The target is a ferroxidase from Triparma, possibly a single domain of it.

Target sequence: MALQDGFDLLDESIPGIDCVFASGVLNVTLGKAGTWVINKQTPNKQIWWSSPVSGPLRFEWVEGEWRGTRDGVILRELLEEEVEDATGGKIEVEWDEIGS

Starting minibinder: SSPFTVEELSEMISIASNFNDDLQSTIDSLESILKEMEKRGDDPKDVDKLDDIINDLEAVYLKVLVIIVKLEQMKAQN

Predicted structure:
């Protein structure tokens, strides 16, 4: 799980970060910033997302990227932006493992 | 120690999982309707309203899913 690996490294560096992947659900708590919940809906070929910043979103796989069904926002860019804003830390994640 | 037995936790997990199965089926049906509205060029305000409802239901689904994961963790510790 490339996303969990990136958050695990960040967890070691910044107190208050808690990352749990269980039963297909990635649950990331970033201290006082709140909790991100990411779940891959394999039968529908979607990712379901909840963020304290951007709220609930749905993503579809389009030409090599997970894109929001509503506005085309790229999941990788949104996650990196929200985590960077919340922690000051960058996540370097290989998105091929999520989208392939 | 947990205030619930393994059997009580299993029943809670089953109820919550069945709820989320039904909710997912509902979300899938509403998304199918949304795509038809978009295809036929329905009023964008109506499309946005349904899209908001679908997102709200997805948020409920995800909250219940987190609860199920916590219940499974409690059960595994007994």
């Amino acid at each position: 799980m490339a996303l969990q690996d990136g958050f695990d490294l960040l967890d070691e560096s910044i107190p208050g970060i808690d990352c749990v992947f269980a039963s297909g659900v990635l649950n990331v708590t970033l201290g006082k910033a709140g909790t991100w919940v990411i779940n891959k809906q394999t039968p529908n070929k979607q990712i379901w997302w909840s963020s304290p910043v951007s709220g609930p979103l749905r993503f579809e796989w389009v030409e090599g990227e997970w894109r929001g069904t509503r506005d085309g926002v790229i999941l990788r860019e949104l996650l990196e932006e929200e985590v960077e804003d919340a922690t000051g830390g960058k996540i370097e994640v290989e998105w091929d493992e999520i989208g392939s | 120690s947990s205030p619930f037995t393994v059997e009580e936790l299993s029943e809670m997990i089953s109820i919550a999982s069945n709820f989320n199965d039904d909710l997912q089926s509902t979300i899938d049906s509403l998304e199918s309707i949304l795509k038809e509205m978009e295809k036929r060029g329905d009023d964008p305000k109506d499309v946005d309203k349904l899209d908001d409802i679908i997102n709200d239901l997805e948020a409920v689904y995800l909250k219940v899913l987190v609860i199920i994961v916590k219940l499974e963790q409690m059960k595994a510790q007994n």

Every structure and every effect on binding described here is a computer prediction, not a measurement.

The first mutant makes two edits to the binder, Leu34→Phe and Glu58→Lys. Leu34, on helix 1, only grazes the target's Arg58. Glu58, on helix 2, rests against the target's Trp48 and hydrogen-bonds to the backbone of its Trp49. With these edits, the binder is predicted to bind far less readily. No reliable binding arrangement emerges, so there are no new contacts to read. A lysine may be repelled by the target's Arg58, but the bulkier phenylalanine could also be responsible.

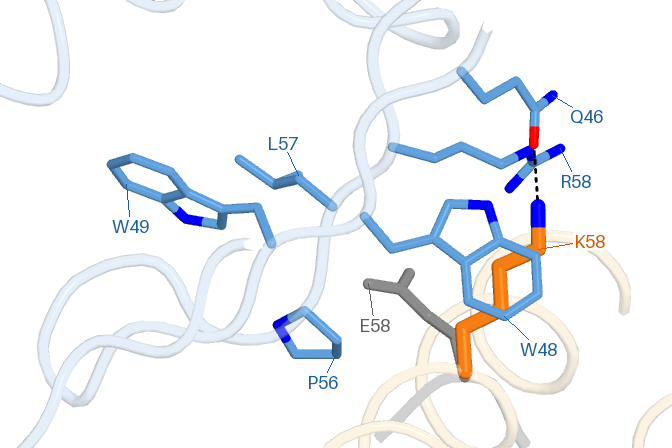
Glu58→Lys near the target's Trp48, Trp49 and Arg58, with the old side chain in gray, the new one in orange and target residues in blue. Only one of the repeated predictions is pictured each time, with dashes for its possible hydrogen bonds; the text goes by what most predictions agree on, which may be fewer bonds.

Next come Asp52→Glu and Ile54→Trp, both on helix 2. Asp52 forms a salt bridge with the target's Arg70, and Ile54 lies against the target's Arg58. This mutant is expected to bind much more loosely. Glu52 keeps the charge but loses the bridge, while Trp54 reaches the target's Trp48 as well as Arg58. The longer acid may be poorly placed, or the large ring may crowd the interface.

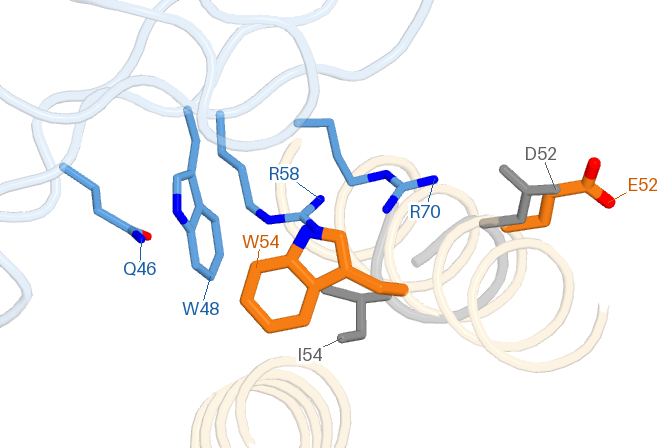
Ile54→Trp and Asp52→Glu with the target's Gln46, Trp48, Arg58 and Arg70.

Leu62→Ile changes a helix 2 residue nestled among the target's Val37, Trp48, Trp49 and Ser50. The mutant performs far worse than the running best in the prediction. Ile62 still meets Val37 and Ser50 but loses the tryptophans. Isoleucine is the same size as leucine but branches closer to the backbone, so this site probably selects for shape as well as hydrophobicity.

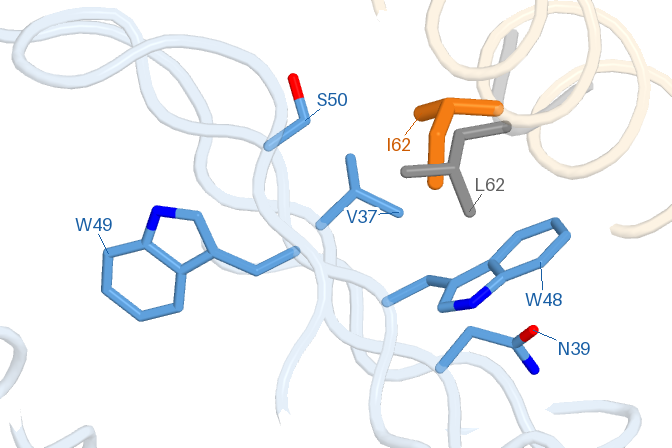
Leu62→Ile among the target's Val37, Asn39, Trp48, Trp49 and Ser50.

Glu11→Val, on helix 1, is paired with Asn78→Gln at the binder's tail end. Neither original residue has a lasting contact with the target. Predicted affinity rises, and this mutant becomes the running best, with both edits carried forward. The new residues do not engage the target either, so the contacts explain neither the gain nor which edit provides it.

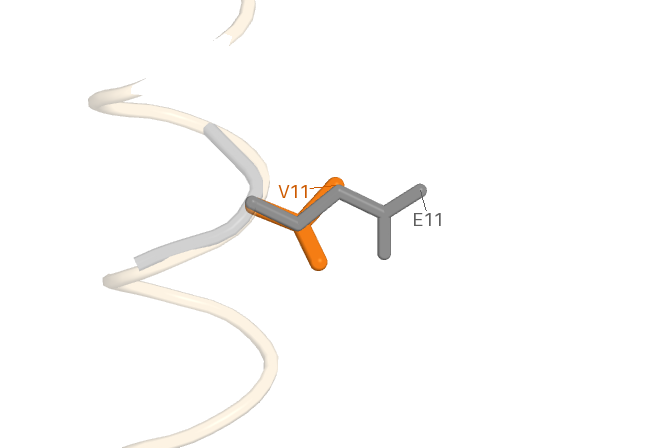
Glu11→Val, with no target residue close enough to be drawn.

Val69→Leu lengthens a helix 2 side chain that touches the target's Ala22. The edit is predicted to be neutral for binding and is not kept. Leu69 reaches the target's Val20 as well, while the binder's Asp48 loses a backbone hydrogen bond to the target's Arg70. There seems to be room for a larger residue here, but little reward.

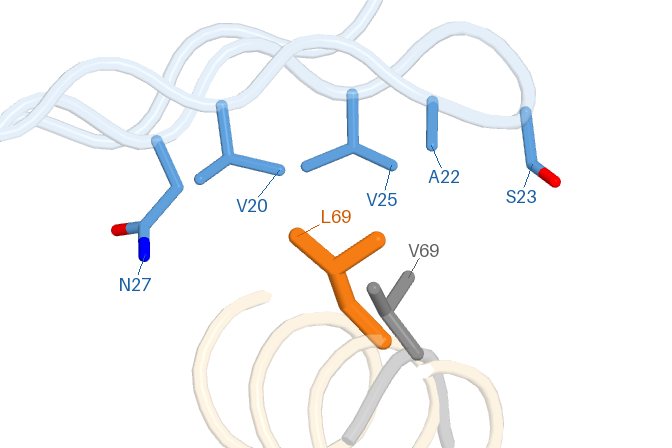
Val69→Leu beside the target's Val20, Ala22 and Ser23.

The next mutant combines Glu31→Asn with Val69→Tyr. Glu31, on helix 1, hydrogen-bonds to the target's Gln46 and pairs with its Arg58, though it also sits near the like-charged target Glu60. Val69 touches the target's Ala22. The binder is now modelled as binding far less readily. Asn31 makes no lasting contact, and Tyr69 trades Ala22 for the target's Val20 and Asn27. The binder's Asp28 and Ile54 also lose their partners, although its Glu58 gains a salt bridge to the target's Arg58. Losing the acid at 31 is a plausible cause, but the bulky tyrosine may contribute.

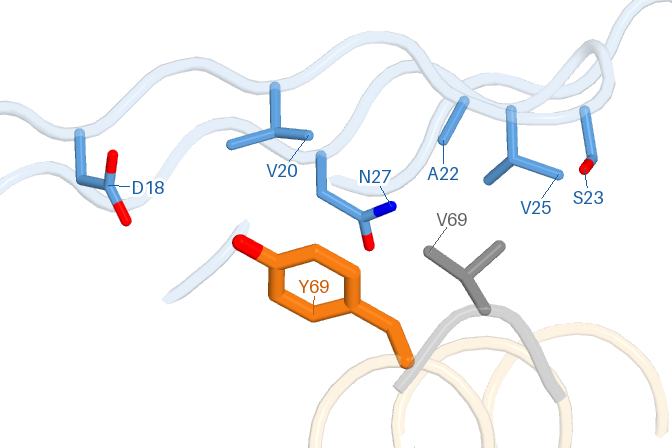
Val69→Tyr near the target's Val20, Ala22 and Asn27.

Glu72→Gln removes the charge from a residue late in helix 2 that hydrogen-bonds to the target's Ser23. The mutant is predicted to bind about as tightly as the running best, which stays in place. Gln72 makes the same hydrogen bond, suggesting that the charge is unnecessary.

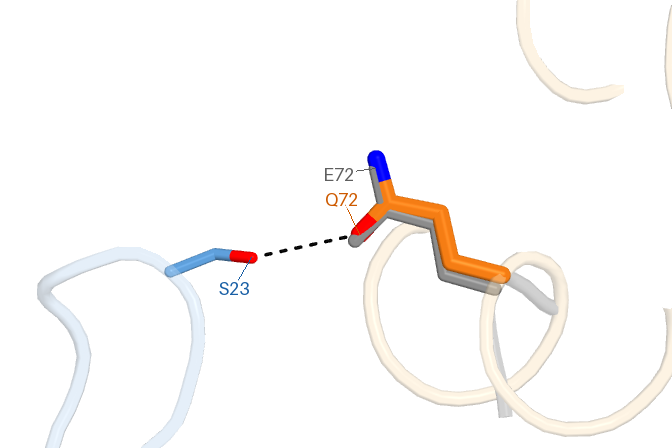
Glu72→Gln next to the target's Ser23.

Asp28→Gln and Tyr61→Glu alter one residue on each helix. Asp28 hydrogen-bonds to the target's Asn44, while Tyr61 hydrogen-bonds to the target's Gln41 and leans on its Trp48. The computed performance is far below that of the running best. Gln28 only brushes Asn44, and Glu61 stays against Trp48 but loses the bond to Gln41. A charged side chain is probably a poor substitute for an aromatic ring beside tryptophan, though the two edits cannot be separated.

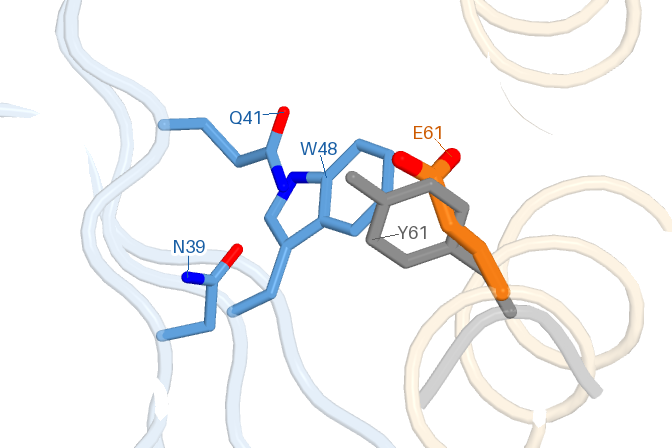
Tyr61→Glu with the target's Asn39, Gln41 and Trp48.

Ile54→Leu reshapes the helix 2 side chain lying against the target's Arg58. The result is a loss of predicted affinity. Leu54 keeps that contact and the binder's Glu58 picks up the target's Pro56, but the binder's Asp52 loses its salt bridge to the target's Arg70, and its Asp48 loses the backbone bond there. Isoleucine's shape may help seat this stretch of helix against the arginines.

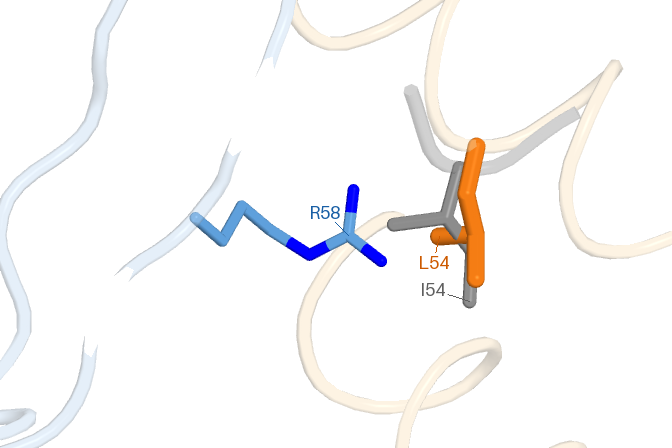
Ile54→Leu against the target's Arg58.

Val66→Lys puts a charge on helix 2, where valine touches the target's Asn27 and Val37. The edit is predicted to be strongly unfavorable. Lys66 keeps Val37 and exchanges Asn27 for the target's Thr35, with no salt bridge to show for it. A long, charged side chain likely costs too much to tuck into a spot that suits a compact nonpolar one.

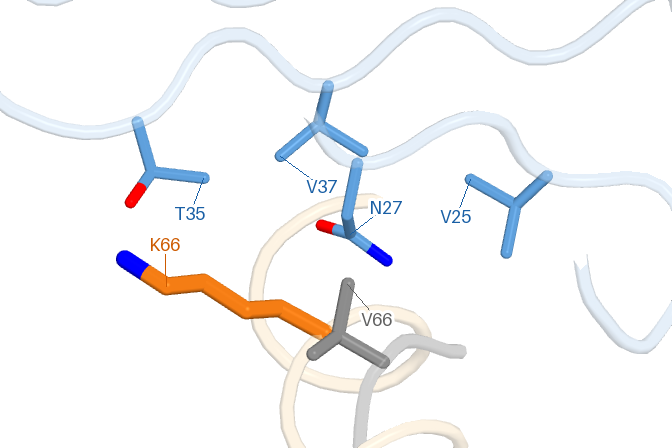
Val66→Lys among the target's Val25, Asn27, Thr35 and Val37.

Gln24→Glu turns an amide on helix 1, hydrogen-bonded to the target's Gln41, into an acid. The binder is expected to bind about as readily as before, and the edit is not kept. Glu24 only skims the target's Gln41, Pro43 and Trp48, so the original hydrogen bond appears to contribute little.

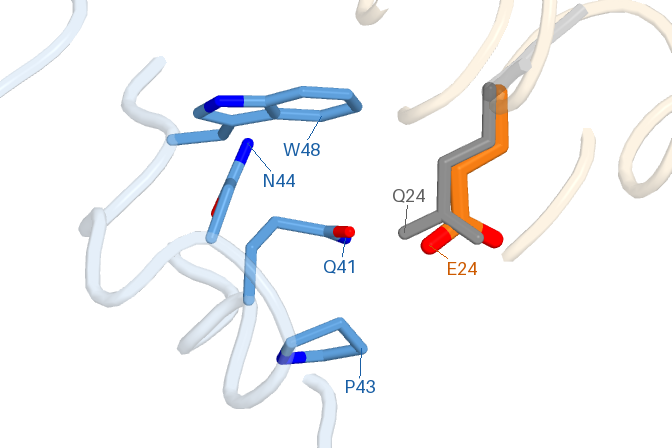
Gln24→Glu near the target's Gln41, Pro43 and Trp48.

Asp28→Leu replaces the helix 1 acid that hydrogen-bonds to the target's Asn44. This mutant is predicted to bind more tightly and becomes the running best. Leu28 rests against Asn44 with no hydrogen bond, and may gain by covering that surface without having to strip water from a charge. The backbone bond from the binder's Asp48 to the target's Arg70 disappears here too, so it is unlikely to explain the earlier losses by itself.

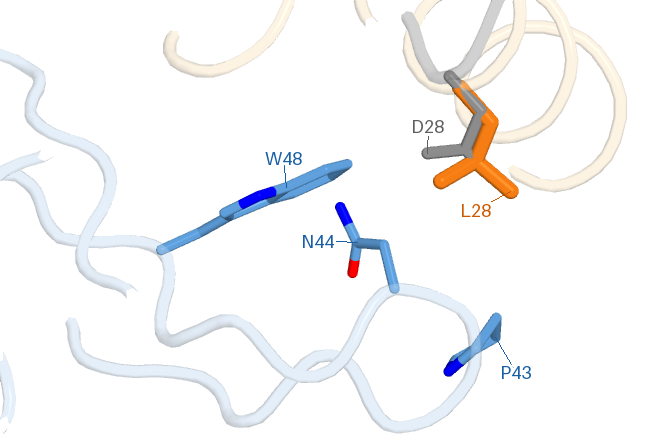
Asp28→Leu beside the target's Pro43, Asn44 and Trp48.

Ile54→Glu places an acid where isoleucine lies along the target's Arg58. In the prediction, the mutant performs worse than the running best. Yet Glu54 keeps the contact and adds a salt bridge to that arginine, as does the binder's Glu58. The binder already has acids around this residue, and more may only compete with them. Together with the leucine result, this suggests that isoleucine's particular fit is what matters.

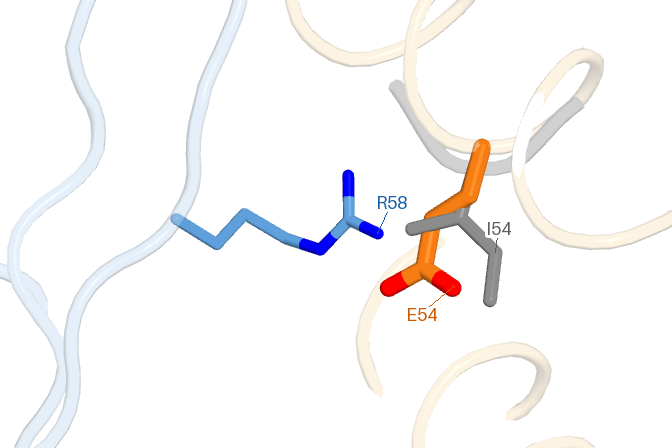
Ile54→Glu against the target's Arg58.

Asn55→Asp changes a helix 2 residue that touches the target's Pro56 and hydrogen-bonds to its Arg58. Predicted affinity is about level, so the running best stands. Asp55 stays on Pro56 and forms salt bridges with the target's Arg58 and Arg70. Their benefit may be cancelled by repulsion from the binder's neighboring acids.

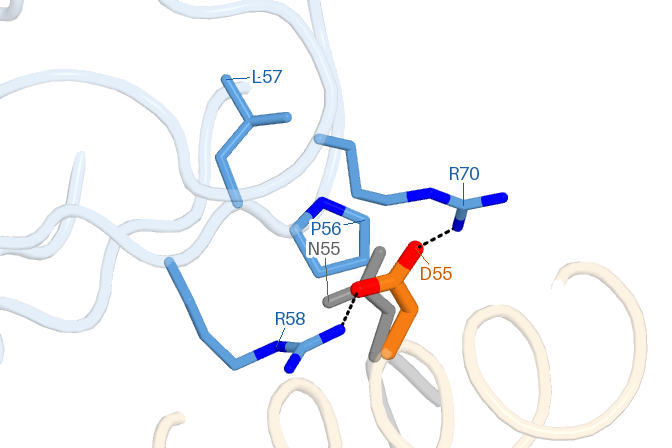
Asn55→Asp with the target's Pro56, Arg58 and Arg70.

Leu28→Val and Tyr61→Val shrink two binder side chains. Leu28 covers the target's Asn44, and Tyr61 engages the target's Gln41 and Trp48. The pair is computed to be highly unfavorable. The valines still touch Asn44 and Trp48 respectively, but the bond from position 61 to Gln41 is gone and the binder shifts on the target. Its Gln24 finds new partners, while its Asp48 and Asp51 lose salt bridges and its Glu31 lets go of the target's Gln46. Both mutants lacking Tyr61 fare badly, which hints that the ring anchors the helix, but both also change position 28.

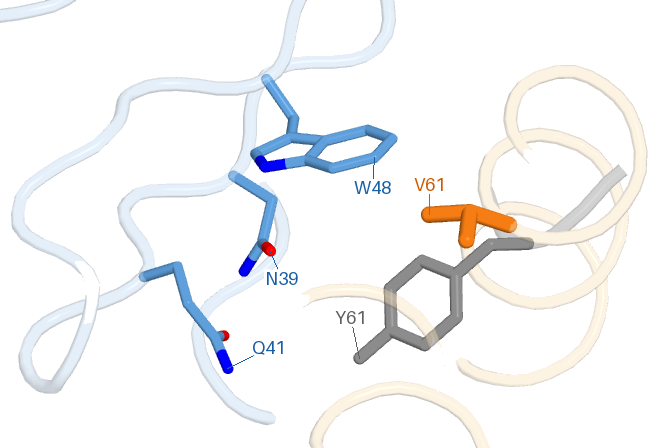
Tyr61→Val with the target's Asn39, Gln41 and Trp48.

Val6→Asp and Glu31→Ala both fall on helix 1. Val6 has no regular partner on the target, whereas Glu31 now hydrogen-bonds to the target's Asn44 and Gln46 and pairs with its Arg58. The binder is predicted to bind less readily. Neither new residue holds on to the target, making the lost Glu31 contacts the likelier cause.

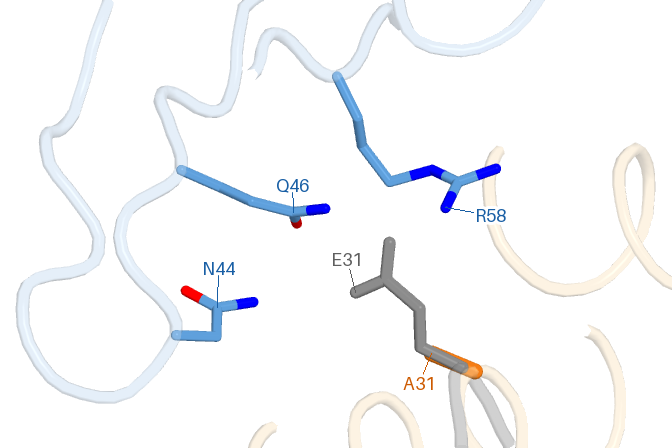
Glu31→Ala near the target's Asn44, Gln46 and Arg58.

Glu31→Ala then appears alone, changing the same partner of the target's Asn44, Gln46 and Arg58. Modelled binding is again looser than for the running best. Alanine reaches none of them, and this edit is enough to cause a loss without Val6→Asp. The site seems to need glutamate's length and charge, which would also fit the earlier asparagine mutant.

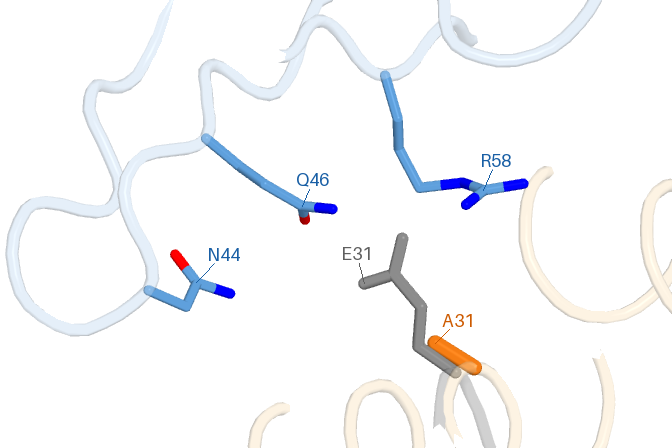
Glu31→Ala as a single edit, with the target's Asn44, Gln46 and Arg58.

Glu72→Arg reverses the charge on the binder residue that hydrogen-bonds to the target's Ser23. The mutant is predicted to perform on par with the running best and is not carried forward. Arg72 makes only glancing contact with Ser23, so neither the charge nor the hydrogen bond seems important here.

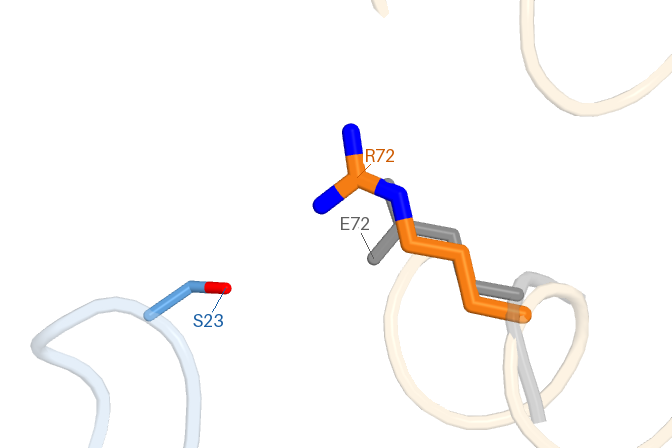
Glu72→Arg next to the target's Ser23.

Glu58→Val changes the helix 2 residue that rests against the target's Trp48 and hydrogen-bonds to the backbone of its Trp49. Predicted affinity improves, and the mutant becomes the running best. Val58 gives up the hydrogen bond but fits against the target's Trp48 and Arg58. The binder's Gln24 also settles against Trp48, and its Asn55 gains a hydrogen bond to the backbone of the target's Pro56. This position probably prefers a compact nonpolar residue to a partly buried charge, consistent with the poor showing of the mutant carrying Lys58.

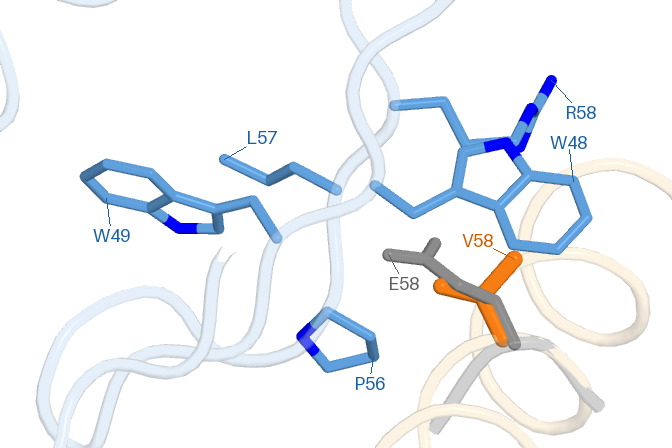
Glu58→Val among the target's Trp48, Trp49, Pro56 and Arg58.

That mutant is the best overall, carrying Glu11→Val, Asp28→Leu, Glu58→Val and Asn78→Gln. It is predicted to bind far better than the starting design, with a confidently modelled interface.

Final minibinder: SSPFTVEELSVMISIASNFNDDLQSTILSLESILKEMEKRGDDPKDVDKLDDIINDLVAVYLKVLVIIVKLEQMKAQQ

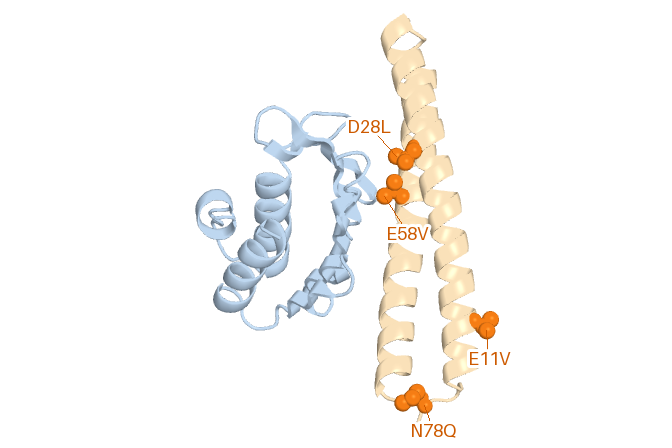
The final complex, with the target in pale blue, the binder in pale orange and the side chains that differ from the start as orange spheres.

The predictions favor a binder that covers the target's strands around Trp48 and Val37 with well-fitted nonpolar side chains. That means leucine at binder position 62, valine at 58 and 66, and probably tyrosine at 61, where it can also hydrogen-bond to the target's Gln41. Isoleucine at 54 suits the target's Arg58, and leucine at 28 suits its Asn44.

Beside that patch, they favor glutamate at binder position 31, reaching the target's Gln46 and Arg58. The binder's Asp48, Asp51 and Asp52 pair with the target's arginines in the final model, though none is tested alone. Binder positions 24, 55 and 72 accept the polar replacements tried, and 69 accepts leucine.

The things to avoid are charges at binder positions 58 and 66, a shortened side chain at 31, and swaps between leucine and isoleucine at 54 or 62. Extra salt bridges to the target's arginines bring no predicted gain, while the improvements that can be traced to a single edit both replace a hydrogen-bonding acid with a nonpolar side chain.